Mutating a minibinder against a Pandoraea histidine kinase

Let's begin with the surface the binder covers: two largely helical stretches of a Pandoraea histidine kinase, where valines, methionines and leucines lie among positively charged arginines. Our 92-residue minibinder faces this surface with its first and fifth helices.

Here is the target, possibly a single domain of the kinase: MEADRESGTSISASALRRRAATRQTDRSLPVVQGEVALARICAAMHERWQVDVTMRHETIFFEARDLDTCSIRQSTGTLIERCMRAVDDEGAVRALTMNLMLCRRGFLFGTRGPLLVLHRYVAPWETFETCMDAIHDFLHVSDRVKRVVMSS

And here is the starting binder: MSKEEKFKEFFEENIDELMDTLVELVKAEIKYKPEGRIEELNEVVEELDTDVVKEGIRILFGDEYSEEEIENMDFDELFEVFMELVEYYLFN

Predicted starting complex, target first:
């Protein structure tokens, strides 16, 4: 009798700890942050799109069609980047002009040293699939953005 | 060929002229609009060759704007619709 009632009264500190641990890996929460999330993204990019990716120091690296260096890393959220060209006055004006329409879609131009860099930000509360959709969209949109910025 | 396909071809064939025009409109906006110099903004539209932008509008938005409306756009109208053309190209 005592053993049978243990199931009703056996919800214990260890059961709550197991629930907490399970909750940390719960698929209902976004698992987009940290090295585990980056490894999952890396594998999905390879499996879904045959993109040749490497992961170093909590950053995914890959090349765009024009051999531009692209990266994905996580800090509060997911940052997707493509380094495009050395900044000149014409390219900078085009990039700044485009930021107004780009920022509404989560894209933004900035600079890193002498380079014009396109960024896309994905918020930390987004699902894994939303993050993968954002990366996929970035691959295609960034090619068109580069044509606009670097035309001639 | 659909208007969307025609527009993408047109945009890519004329991308340098379109982007040079965009830069000139942005420069005029920065120079004149903060001081309320609207007459000078509209003079830029009249002096600048915007035929390539208007052709893009005819291709993509010809069912939304008449030829008279397109030819008589002021700076604000032309710039806003031009930005829509660019956004369409980038994201579609």
């Amino acid at each position: 009798m005592e053993a049978d009632r243990e199931s009703g009264t056996s919800i214990s500190a260890s059961a709550l700890r197991r629930r907490a641990a399970t909750r940390q890996t719960d698929r209902s929460l976004p698992v987009v942050q940290g090295e585990v999330a980056l490894a999952r993204i890396c594998a999905a990019m390879h499996e879904r799109w045959q993109v040749d990716v490497t992961m170093r120091h909590e950053t995914i690296f890959f090349e765009a069609r024009d051999l531009d260096t692209c990266s994905i890393r996580q800090s509060t959220g997911t940052l997707i980047e493509r380094c495009m060209r050395a900044v000149d006055d014409e390219g900078a004006v085009r990039a700044l002009t485009m930021n107004l329409m780009l920022c509404r879609r989560g894209f933004l131009f900035g600079t890193r040293g002498p380079l014009l860099v396109l960024h896309r930000y994905v918020a930390p509360w987004e699902t894994f699939e939303t993050c993968m959709d954002a990366i996929h969209d970035f691959l295609h949109v960034s090619d068109r953005v580069k044509r606009v910025v670097m035309s001639s | 060929m659909s208007k969307e396909e025609k527009f993408k071809e047109f945009f890519e064939e004329n991308i340098d002229e379109l982007m040079d025009t965009l830069v000139e409109l942005v420069k005029a906006e920065i120079k004149y609009k903060p001081e309320g110099r609207i007459e000078e903004l509209n003079e830029v539209v009249e002096e600048l060759d915007t035929d390539v932008v208007k052709e893009g509008i005819r291709i993509l938005f010809g069912d939304e704007y008449s030829e008279e409306e397109i030819e008589n756009m002021d700076f604000d109208e032309l710039f806003e619709v031009f930005m829509e053309l660019v956004e369409y190209y980038l994201f579609n």

Every structure and effect I describe comes from computation, with nothing measured by experiment. Each step mutates the best design so far, which I call the parent sequence.

1. Here's the takeaway for I15Y with M19N: predicted binding deteriorates sharply. In the binder's first helix, I15 rests against the target's R147, V148 and S151, and M19 against its R94 and V148. The mutant cannot be placed reliably on the target. A bulky ring may crowd the site, or a short polar asparagine may cover V148 poorly, but I cannot separate the two. Neither is kept.

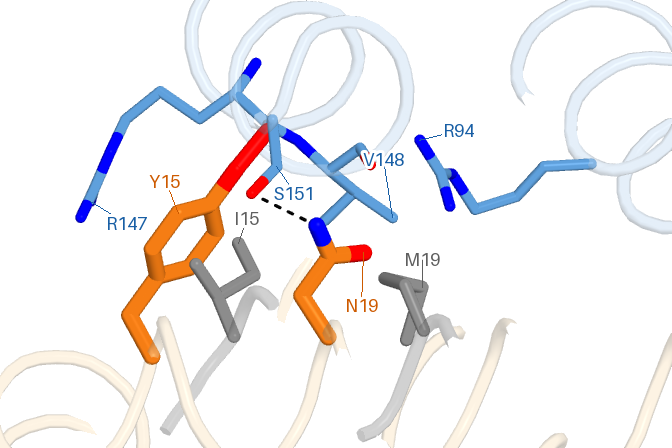
I15Y and M19N, with old side chains in gray, new ones in orange, and target residues R94, R147, V148 and S151 in blue. Dashes in these pictures mark polar contacts in a single prediction; the text counts only contacts that most of the models share.

2. The way I see it, I15D with L90F is a non-event for predicted binding. The aspartate trades packing for a salt bridge to target R147, while binder E12 loses its own. In the fifth helix, F90 keeps leucine's contacts with target M98, R144 and V145 and adds M101 and V148, but binder V86 and E87 let go of target M101 and R104, respectively. Gains and losses may cancel, and the parent sequence stays.

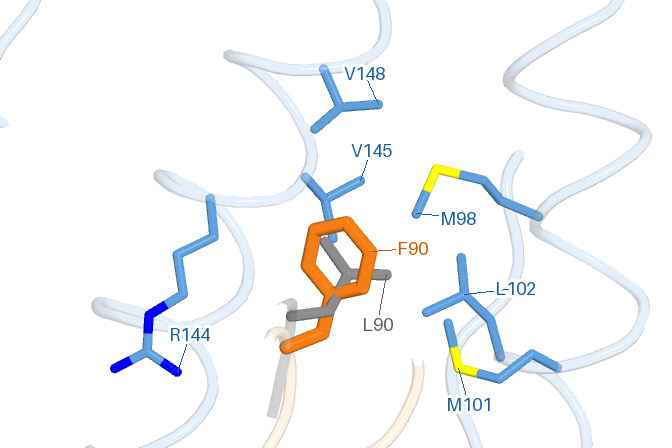
L90F among target residues M98, M101, L102, R144, V145 and V148.

3. Relative to the parent sequence, I15D with E87A gives a roughly equivalent binder in the prediction. Again D15 takes over from binder E12 in pairing with target R147. Alanine gives up E87's salt bridges to target R104 and R105 and only grazes M101. Those bridges look dispensable, unless D15 masks their loss. Neither mutation goes forward.

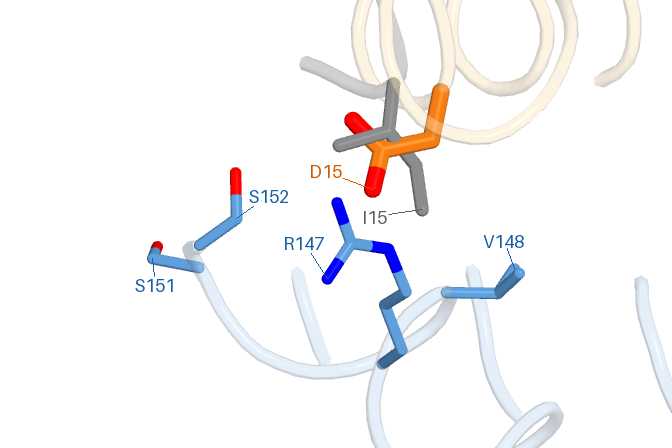
I15D beside target residues R147, V148, S151 and S152.

4. On this prediction, F11P with V86I would make binding weaker. Binder F11 only brushes target V148, and proline makes no lasting contact, while binder position 86 meets target M101 with either side chain. I suspect proline, which lacks a backbone amide hydrogen, disturbs the first helix, where I15 loses touch with target R147. The isoleucine could also contribute, and both are dropped.

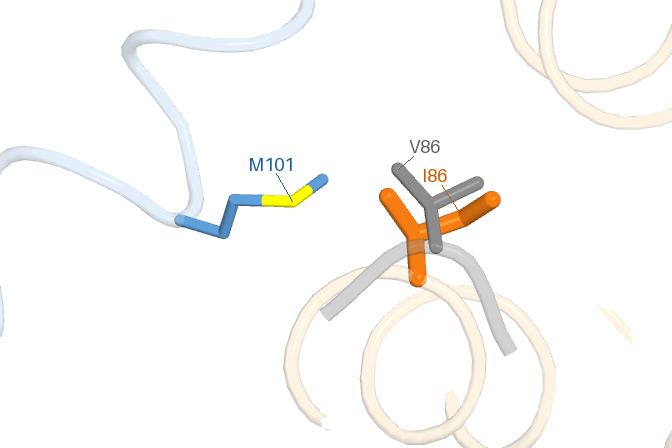
V86I next to target residue M101.

5. A note on D16E with L90V: computed binding goes far down. In the parent sequence, D16 hydrogen-bonds to target S151, and L90 nestles against target M98, R144 and V145. Glutamate may overreach, or valine may underfill its space, but the mutant yields no trustworthy complex to examine. We keep the parent sequence.

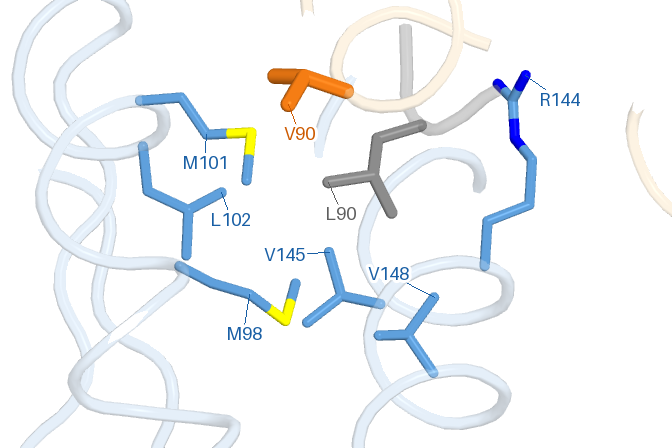
L90V laid onto the earlier design's pose, with target residues M98, M101, R144 and V145.

6. As for I15T, it leaves predicted affinity about as it is. The smaller, more polar threonine still touches target V148 but no longer R147 or S151, and binder E12 loses its salt bridge to R147. Together with the aspartate results, this suggests position 15 does not need a large hydrophobic side chain. Isoleucine nevertheless stays.

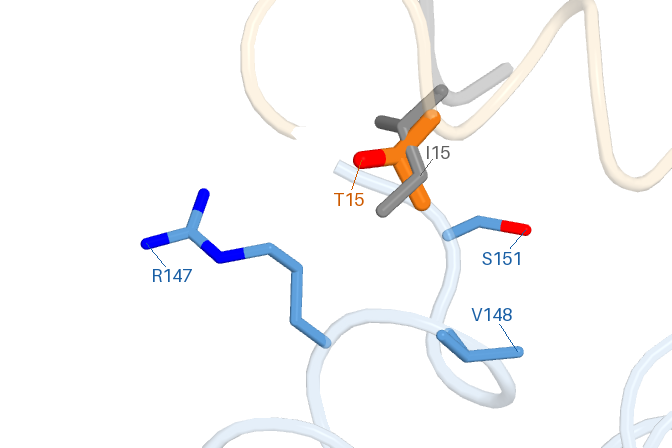
I15T with target residues R147, V148 and S151.

7. Here's the takeaway for F91A: modelled binding deteriorates. At the end of the binder's fifth helix, F91 sits among target L102, R105, F107 and V141, whereas alanine scarcely reaches R105. This mutation comes alone, so I infer that filling that mostly hydrophobic pocket matters and a methyl group is too small for the job. F91 is retained.

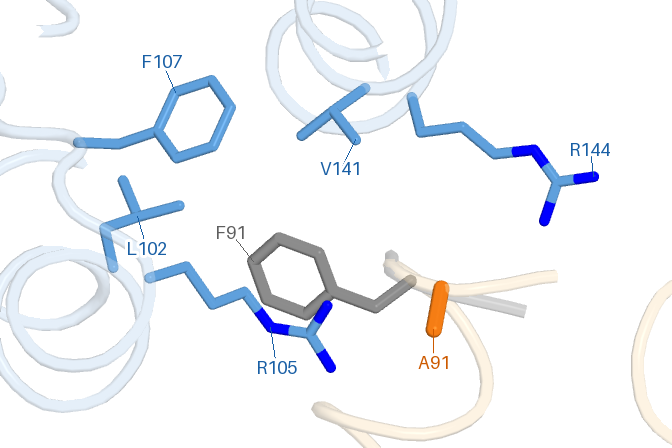
F91A among target residues L102, R105, F107, V141 and R144.

8. The way I see it, D16S is a large loss for predicted binding. The binder's aspartate hydrogen-bonds to target S151, and with serine no dependable binding arrangement emerges. Serine can form hydrogen bonds too, but it is shorter and uncharged, so the carboxylate's reach and its charge near target R94 may both count. D16 remains.

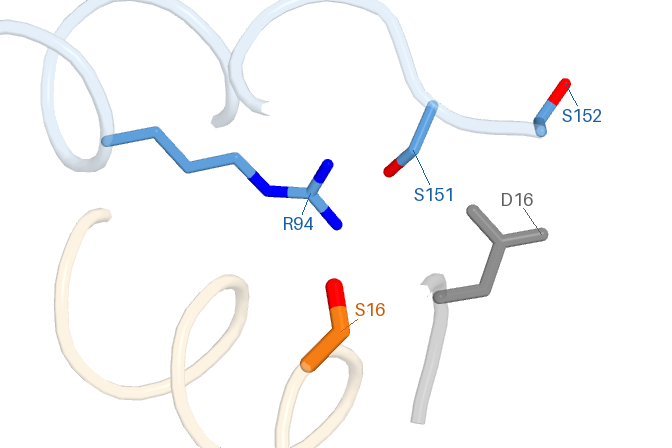
D16S laid onto the earlier design's pose, with target residues R94, S151 and S152.

9. Relative to the parent sequence, K3R with G56A is expected to bind about equally well. One mutation preserves a positive charge in the binder's first helix, and the other adds a methyl group in its third. Neither position engages the target steadily, before or after, which probably explains the result. Neither is adopted.

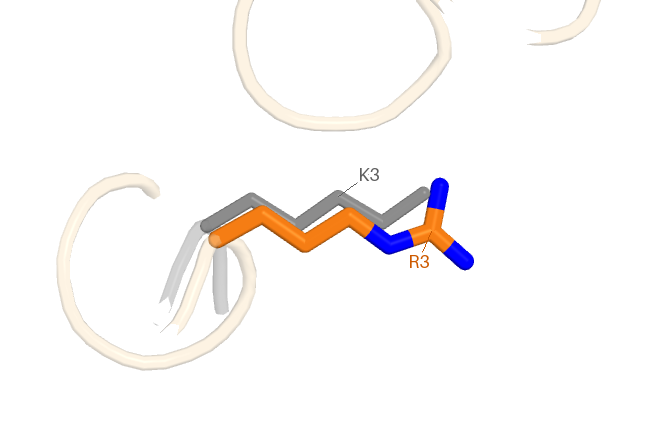
K3R, with no target residue close enough to draw.

10. On this prediction, V23I with E77T would make binding stronger. In the binder's first helix, isoleucine brings one more carbon to an existing contact with target V93. Position 77, in the fifth helix, has no steady target partner either way. Elsewhere, binder E12 settles against target R147, and L90 slips off target M98. Fuller hydrophobic packing is plausible, but neither mutation can take sole credit. Both enter the parent sequence.

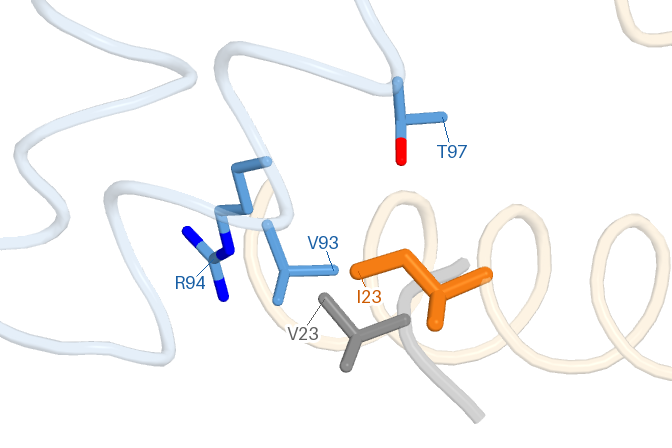
V23I beside target residues V93, R94 and T97.

11. A note on F79L: computed binding stays about where it is. Neither the ring nor the leucine at this fifth-helix position holds a contact with the target. Binder I23 and V26 newly touch target R94 and L100, respectively, without evident benefit. We keep F79.

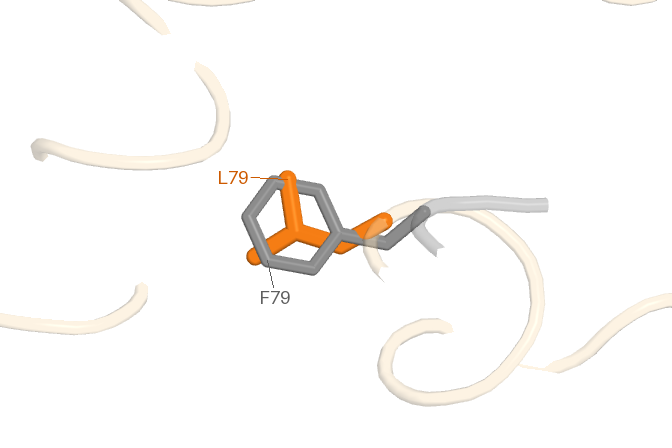
F79L, with no target residue near enough to show.

12. As for D16Y with M19Q, the pair greatly weakens predicted affinity. In the current parent sequence, D16 forms a salt bridge with target R94, and M19 lies against target R94 and V148. The mutant has no reliable placement. Tyrosine removes the charge and glutamine puts a polar amide into a greasy contact, so either could be responsible. Both are discarded.

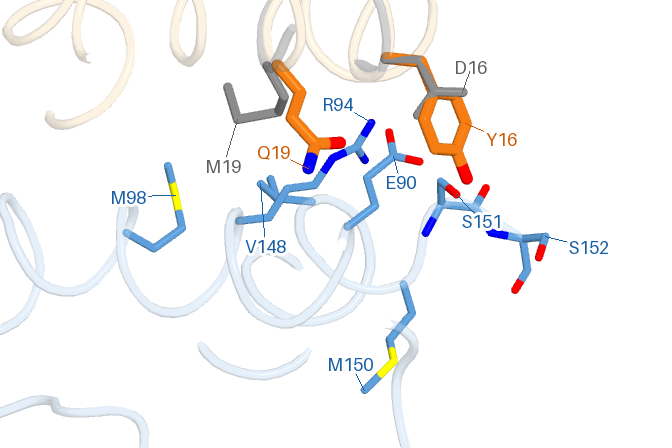
D16Y and M19Q laid onto the earlier design's pose, with target residues including R94, M98, V148 and S151.

13. Here's the takeaway for I15L with Y89E: predicted binding deteriorates. Leucine keeps target V148 but loses R147, as does binder E12. In the fifth helix, E89 preserves the backbone hydrogen bond to target R144 but loses tyrosine's packing against R144 and V148. Since threonine at 15 sheds similar contacts harmlessly, I suspect the missing ring, though this step does not isolate it. The parent sequence stands.

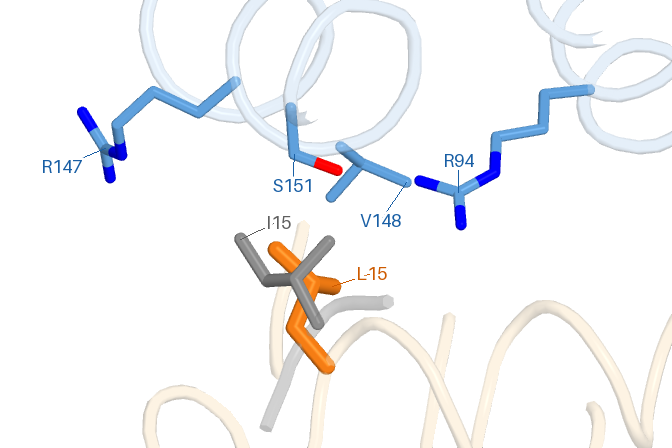
I15L with target residues R94, R147, V148 and S151.

14. The way I see it, D20P with L90W is a heavy loss for modelled binding. Binder D20 pairs with target R94, despite the target's acidic E90 nearby, while binder L90 touches target V145 and makes a backbone hydrogen bond with R144. No convincing complex forms for the mutant. Proline removes a charge and may distort the helix, and tryptophan may be too large where phenylalanine fits. Neither is kept.

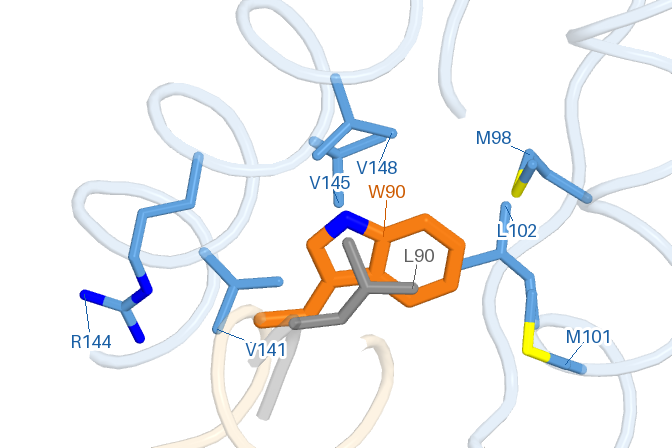
L90W among target residues M98, M101, L102, V141, R144, V145 and V148.

15. Relative to the parent sequence, F82H makes a far better predicted binder. Yet neither phenylalanine nor the more polar histidine at this fifth-helix position has a steady target contact. Binder I23 gains target T97, and target M98 now meets binder L90 instead of V86. The helices may settle differently, but these contacts do not explain so large an effect. H82 joins the parent sequence.

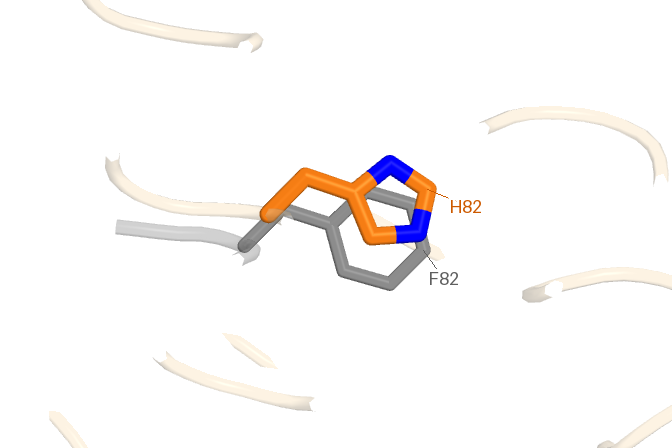
F82H, with no target residue within drawing distance.

16. On this prediction, E12R with D16E would make binding much weaker. Binder position 12 exchanges a salt bridge with target R147 for a contact between two positive side chains. E16 loses aspartate's bridge to target R94 and merely skims R94, S151 and S152. Charge repulsion and a misplaced carboxylate may both contribute, and neither mutation is carried forward.

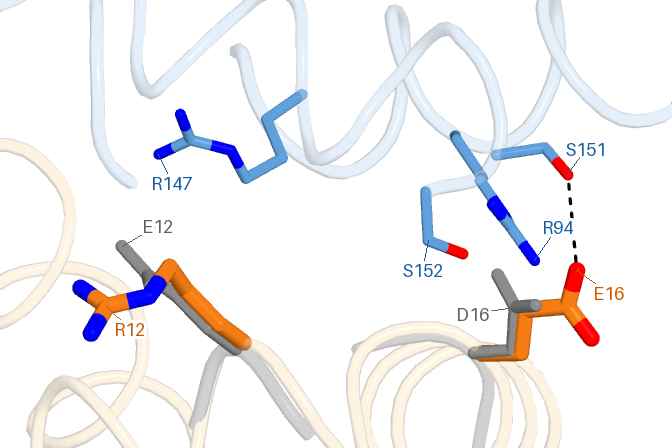
E12R and D16E with target residues R94, R147, S151 and S152.

The best design overall comes from step 15. It carries V23I, E77T and F82H and is predicted to bind far better than the starting binder.

Here is its sequence: MSKEEKFKEFFEENIDELMDTLIELVKAEIKYKPEGRIEELNEVVEELDTDVVKEGIRILFGDEYSEEEIENMDFDTLFEVHMELVEYYLFN

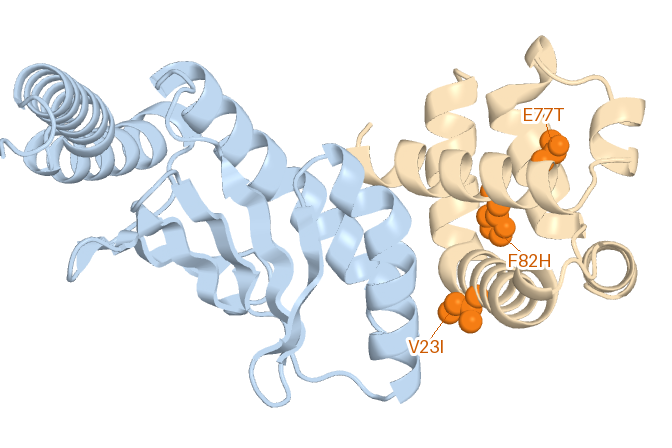
The whole final complex, with the target in pale blue, the binder in pale orange, and the V23I, E77T and F82H side chains as orange spheres.

So what does this target want? Along the binder's first helix, the predictions favor acids facing arginines: E12 toward target R147, and D16 and D20 toward target R94. The case for aspartate at 16 is clearest, since every variant replacing it fares much worse, including serine alone. Hydrophobic M19, L22 and I23 cover the neighboring surface, while position 15 tolerates threonine or aspartate.

Along the fifth helix, the predictions favor large side chains that pack: F91 in its pocket, leucine or phenylalanine at 90, and probably tyrosine at 89. Binder M83 and V86 cover target M101, and E87's salt bridges appear optional. Away from direct contact, histidine is favored at 82, and T77 is supported only in company with I23.

The predictions argue against shrinking F91 to alanine or replacing D16. More tentatively, because these mutations come in pairs, they also discourage prolines in the first helix, a positive charge at 12, tyrosine at 15, polar amides at 19, glutamate at 89, and valine or tryptophan at 90.